Scientist: The target is the co-chaperone protein HscB homolog from Chromatiaceae.

Target sequence: MLDFSKNYFELFDLPLGFTVDAKRLAERYRALQAVTHPDRFAVAAEDEKRLSLEASTQVNEAYRTLKDPLARAKYLLELHTGDPGTDSETSKDGAFLMEQMELRETLAEAQTSPNPRAAVATVLTHLAEQSVALDKELAGLFAAPSPASLDAARELVRKLQFLDKCRRDAEELDAAIEGHY

Starting minibinder: RRLTRLLRRFLRFLRFVRPFTPRDDWRDWFRWLLEKNGIELTAEDLDRYFELFEEAVDSDDDDLDDEELDEF

Colleague: Every structure and effect here comes from comparing computed predictions, not from measurement.

Scientist: Does the F13M mutant retain, exceed or fall short of the predicted binding of our template, the starting design?

Colleague: It falls short. F13, in the binder's first helix, rests against the target's L97, Q100 and M101. Methionine is also hydrophobic, but flexible and ringless, and the mutant has no reliable placement on the target. The ring's shape may matter.

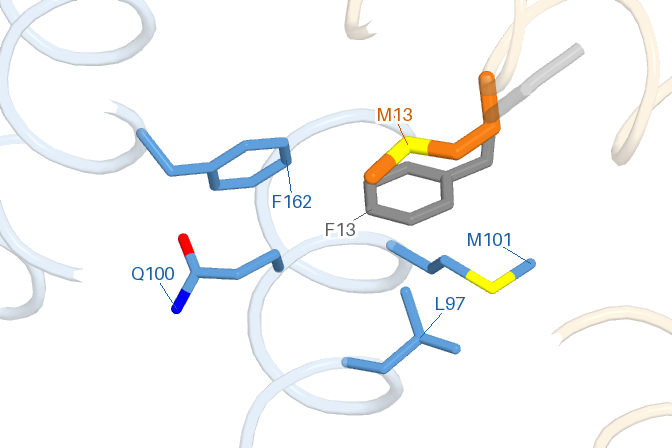
F13M near target L97, Q100 and M101, with the old side chain gray, the new one orange and target residues blue. Only one of the repeated predictions is pictured each time, with dashes for its possible hydrogen bonds; the text counts only contacts that most of the models share.

Scientist: Should F13N/F20E/W32T be considered a downgrade from the template?

Colleague: Yes, a predicted downgrade, with no dependable pose. Besides F13, it removes the binder's loop residue F20 from target F162 and K165, and second-helix W32 from target G94, A95 and M98. Polar replacements probably cover these surfaces poorly, but their effects cannot be separated.

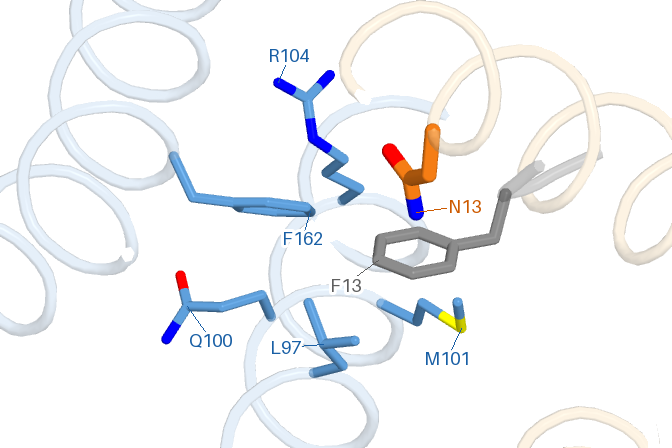
F13N near target L97, Q100, M101 and R104.

Scientist: Does F13N alone weaken the interaction?

Colleague: Yes, it is predicted to, and the docking is again uncertain. This replacement is enough to do harm, plausibly because a short amide cannot cover the target's greasy L97 and M101.

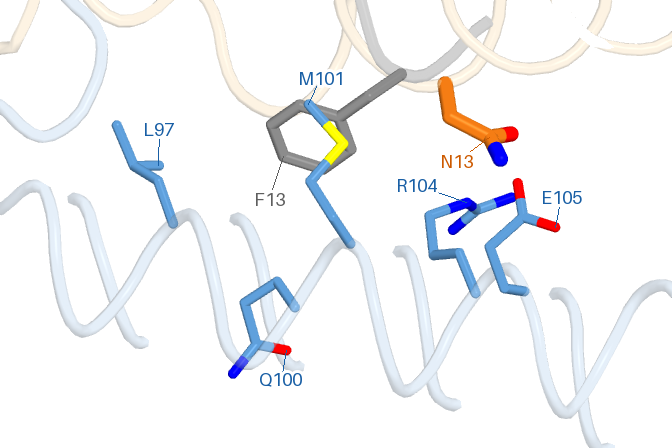
F13N beside target L97, Q100 and M101.

Scientist: Can R9F/F10H/F16L/L33I be regarded as beneficial?

Colleague: No, it is predicted to be detrimental. In the template, R9 forms a salt bridge with target E105, F10 grazes M101, F16 lies against R104 and D169, and L33 meets M98. Phenylalanine cannot keep that charge pair, but any of these replacements could contribute to the unresolved pose.

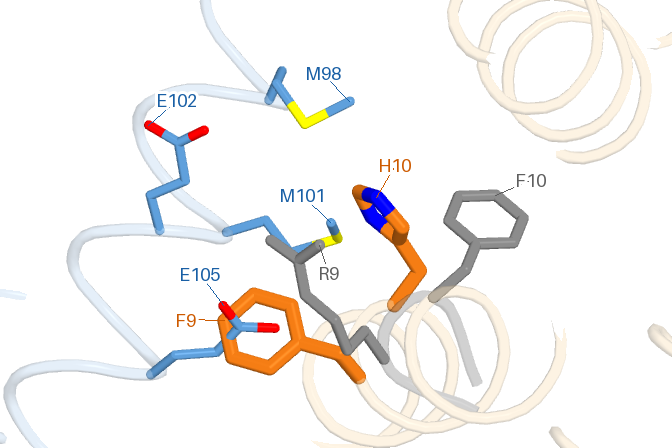
R9F and F10H laid onto the earlier pose, near target M101 and E105.

Scientist: What happens to binding with R9H/V17F/D25I/W29H?

Colleague: Predicted binding deteriorates, and no convincing complex emerges. Histidine is a poor stand-in for arginine opposite target E105, and isoleucine cannot make D25's side-chain hydrogen bond to target T90. The binder's V17 and W29 both touch target F162, so that packing may be disturbed too.

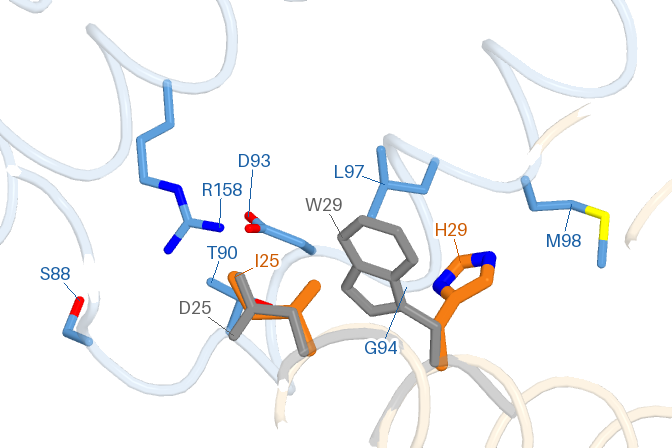
W29H and D25I laid onto the earlier pose, near target T90 and L97.

Scientist: Does D28Y/W29Q/L33M match the template's binding, beat it or fall short?

Colleague: It falls short in the prediction, without a trustworthy pose. All three sit in the binder's second helix, where D28 has no consistent partner, W29 covers target L97 and F162, and L33 touches M98. Polar glutamine may suit that hydrophobic patch badly, though it is not tested alone.

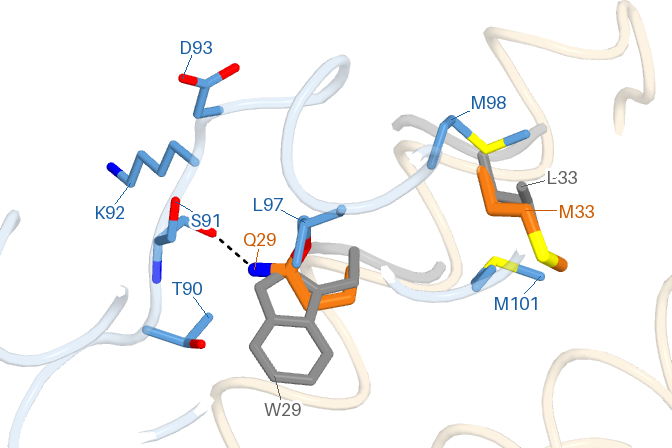
W29Q and L33M near target L97, M98 and M101.

Scientist: Would F13Y/N37H count as a downgrade?

Colleague: Yes, a computed downgrade, and its placement is uncertain. Tyrosine keeps the ring but adds a hydroxyl that may be awkward to bury near target L97 and M101. The binder's N37 only brushes target M98, so I suspect F13Y, though this pair cannot settle it.

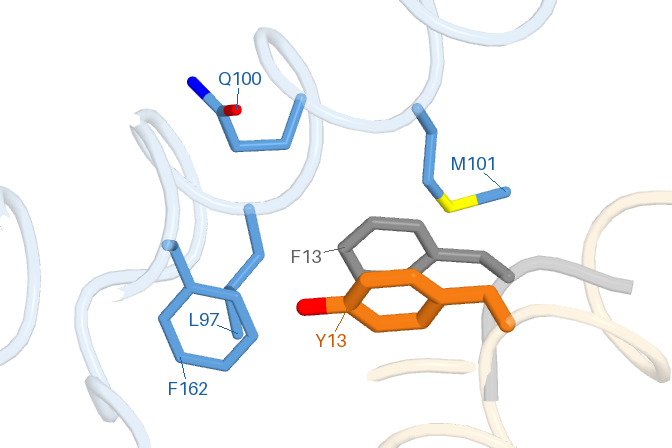
F13Y near target L97, Q100 and M101.

Scientist: Does F13E loosen the interaction?

Colleague: Yes, the modelled interaction weakens, with no credible pose. Glutamate puts a charge where the ring lay against target L97 and M101, and shedding its water there is probably costly.

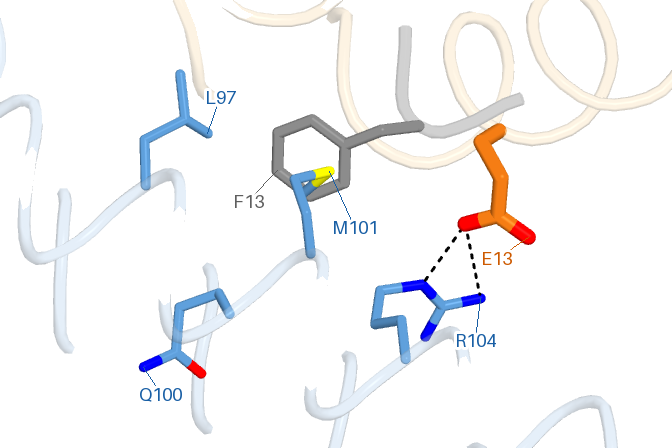
F13E near target L97, Q100, M101 and R104.

Scientist: Is N37H by itself beneficial?

Colleague: No, it is predicted to be inconsequential. Histidine rests on target M98, which asparagine only skimmed, yet brings no clear gain, so the template stays. This points to tyrosine as the trouble in F13Y/N37H.

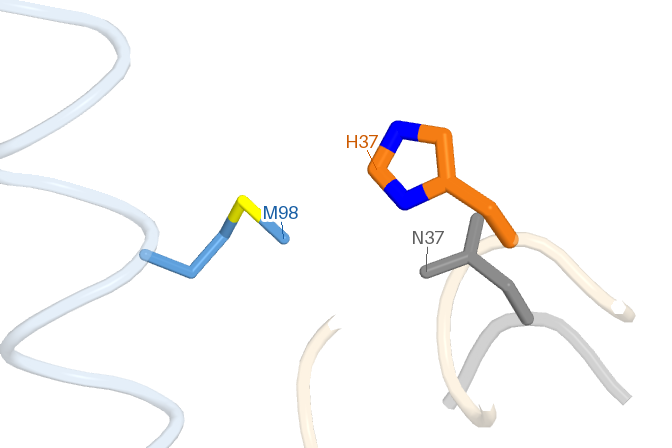
N37H beside target M98.

Scientist: What becomes of binding when the binder carries W32I?

Colleague: Predicted binding improves greatly, and this becomes the template. Tryptophan lay over target G94, A95 and M98, whereas isoleucine meets K92 in the target's loop. The binder's D28 gains a salt bridge with K92, and F13 reaches target R104. Perhaps the smaller side chain lets the second helix settle against that loop.

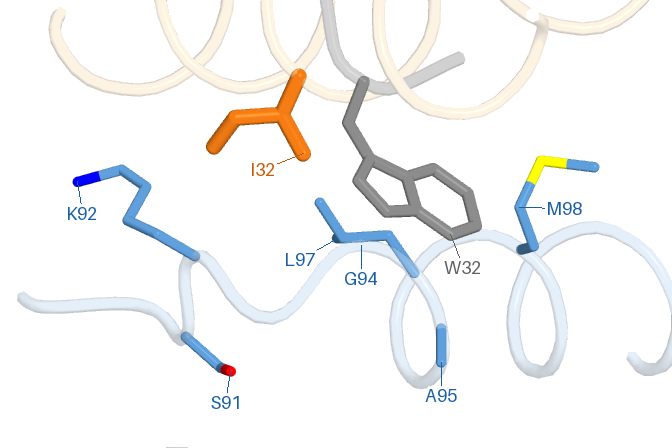
W32I among target K92, G94, A95 and M98.

Scientist: Does R9Y/F16L retain the new template's binding?

Colleague: It is predicted to fall far short, with no reliable docking. R9 lay along target M101 and paired with E105, while F16 leaned on R104. Tyrosine lacks the positive charge and leucine the flat ring, and either loss could matter.

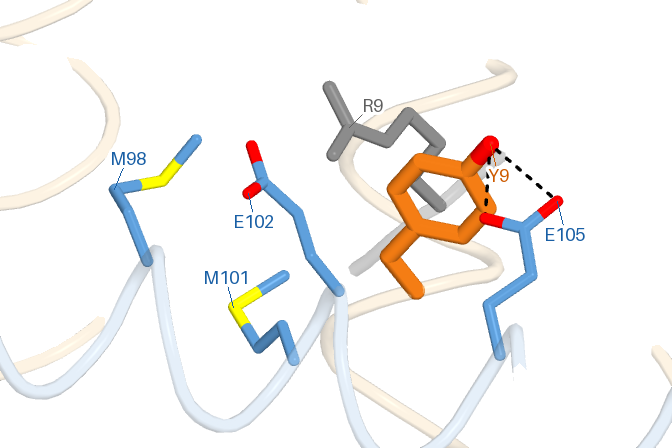
R9Y near target M101 and E105.

Scientist: Should we regard F13I/I32S as a downgrade?

Colleague: Yes, a large predicted one, and the pose is unresolved. In the template F13 spans target Q100, M101, R104 and F162, and I32 lies against K92. Branched isoleucine probably cannot fill the ring's space, and serine offers little to the lysine's hydrocarbon stem.

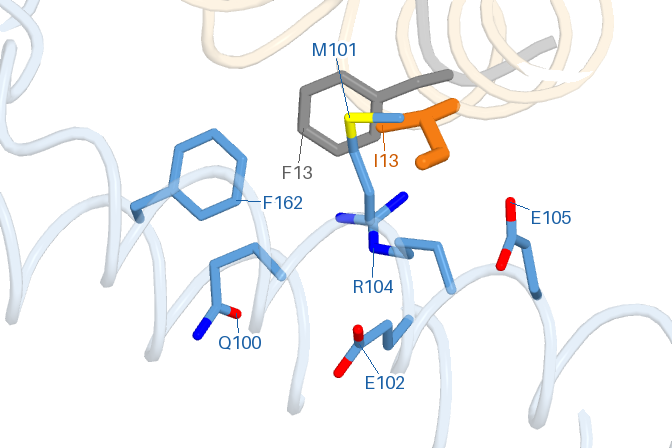
F13I laid onto the earlier pose, near target Q100, M101, R104 and F162.

Scientist: Does P19D/D28E/K36Q weaken the interaction?

Colleague: No, the predicted interaction tightens, and all three enter the template. Binder loop position 19 has no lasting contact before or after. E28 still touches target K92 but without the salt bridge, and Q36 keeps target G94 while leaving M98. The binder's F16 gains A108, and W29 loses K92. These contacts do not readily explain the improvement.

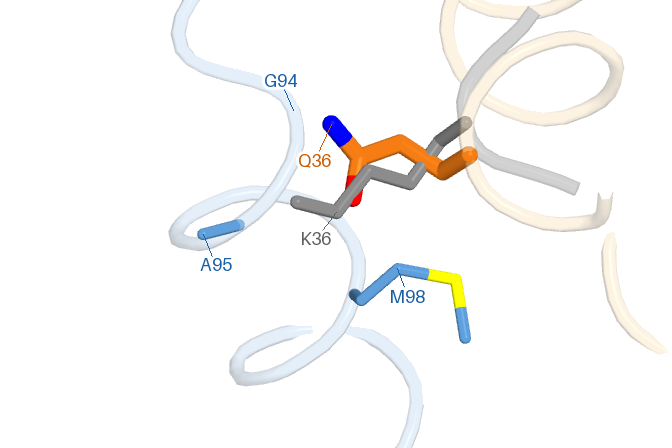
K36Q near target G94, A95 and M98.

Scientist: Can D24S/W29L be considered helpful for engaging the target?

Colleague: Yes, it is predicted to be beneficial, and both are carried forward. Binder position 24 stays clear of the target. L29 keeps packing against target T90 and L97, giving up tryptophan's contact with F162 and hydrogen bonds to T90 and the S91 backbone. The binder's F10, F13 and F16 gain M101, L97 and K165 respectively, though some contacts elsewhere lapse. A compact hydrophobe may let the first helix seat better, but D24S could contribute.

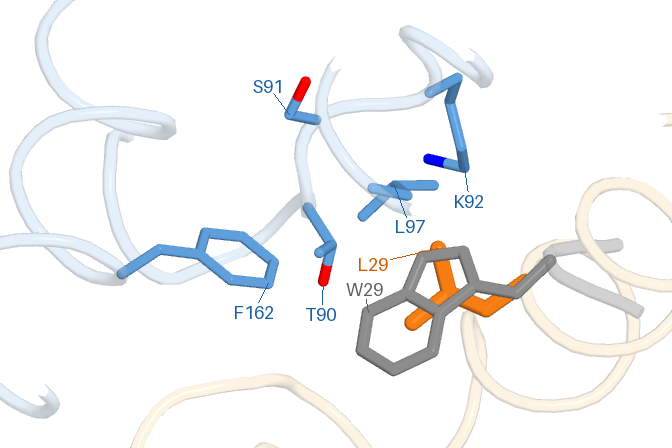
W29L near target T90, S91, L97 and F162.

Scientist: How does binding fare with F16L/F20M/P22E/D25P?

Colleague: Predicted binding deteriorates sharply, leaving no dependable pose. The binder's F16 and F20 both covered target F162 and K165, and P22 touched S88 and E89. D25 hydrogen-bonded to target T90 and paired with K92. Proline cannot reproduce those bonds, and glutamate at 22 may repel target E89, but no single cause is isolated.

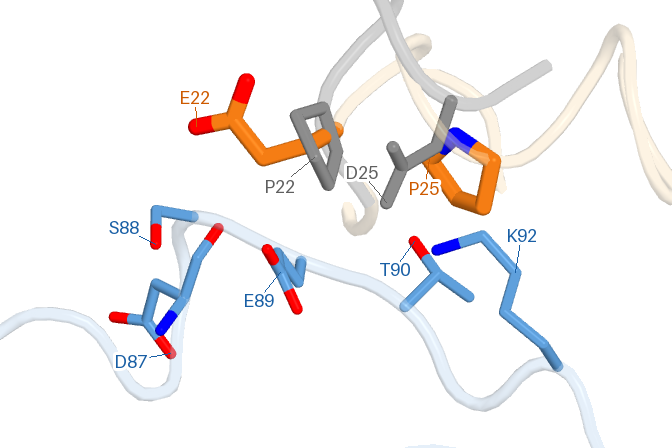
D25P and P22E laid onto the earlier pose, near target E89, T90 and K92.

Scientist: Does F10D/F13L/P22Y retain, exceed or fall short of the template's binding?

Colleague: It falls far short in the prediction. Y22 spreads over the target's loop from D87 to T90 and makes hydrogen bonds involving the backbone. But D10 leaves target M101, L13 keeps only M101 of the ring's broad footprint, and R9 loses its salt bridge to E105. The added loop contacts apparently cannot offset the first helix's losses.

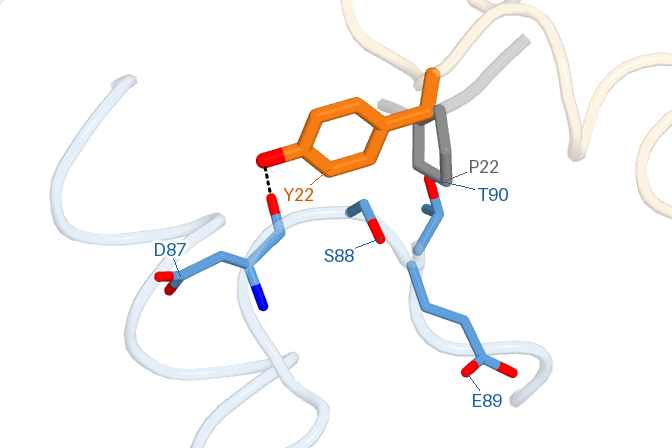
P22Y near target D87, S88, E89 and T90, with the old binder laid onto the new pose.

Scientist: Is F16G/F20I/T21V/D25Q a step down from the template?

Colleague: No, it is a predicted upgrade and becomes the template. G16 gives up the ring's packing, but its backbone hydrogen-bonds to target R104, which V17 now touches. I20 keeps target Q161, F162 and K165, and V21 adds F162 to its contact with T90. Q25 loses the K92 salt bridge but meets E89 and still bonds to T90's backbone. Smaller side chains may allow a closer fit, though the credit belongs to the group.

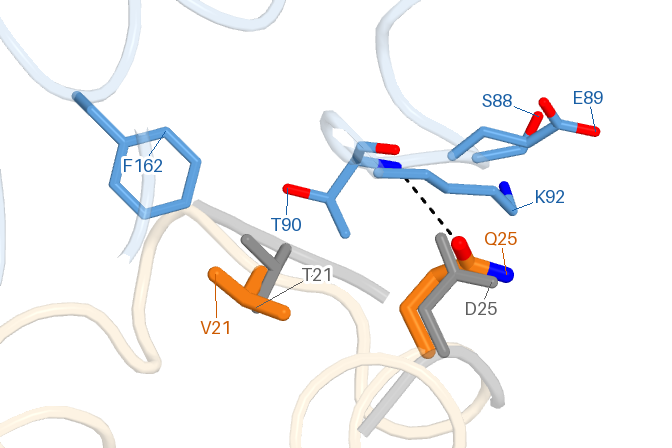
D25Q and T21V near target E89, T90, K92 and F162.

Scientist: Which design is best overall?

Colleague: That last mutant, which is predicted to bind far better than the start and has a confidently modelled interface. It carries F16G/P19D/F20I/T21V/D24S/D25Q/D28E/W29L/I32 in place of W32, together with K36Q.

Final sequence: RRLTRLLRRFLRFLRGVRDIVPRSQWRELFRILLEQNGIELTAEDLDRYFELFEEAVDSDDDDLDDEELDEF

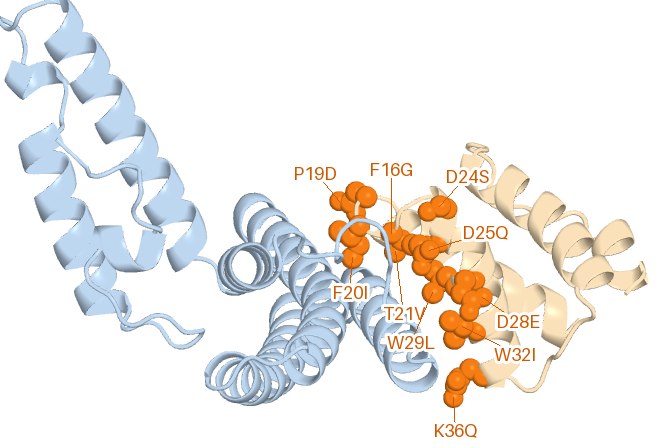
The final complex, with the target pale blue, the binder pale orange and side chains that differ from the start as orange spheres.

Scientist: So what does this target want from a binder?

Colleague: The predictions favor phenylalanine at binder position 13, against target Q100, M101, R104 and F162. Methionine, asparagine and glutamate each do worse there alone. They also favor keeping R9 opposite target E105 and F10 on M101, although those are only replaced alongside other changes.

Around that anchor, they favor aliphatic side chains: V17, I20 and V21 on target F162, L29 and L33 at the L97 and M98 patch, and I32 against K92. Isoleucine over tryptophan at 32 is the one gain traced to a single replacement. At the edges, the final model has the binder's D19 paired with target K165, and backbone hydrogen bonding from G16 to R104 and from Q25 to the main chain of T90.

The predictions argue against losing the ring at 13 or making it polar, removing the positive charge at 9, and assuming that bulkier residues or extra contacts in one spot make a better interface.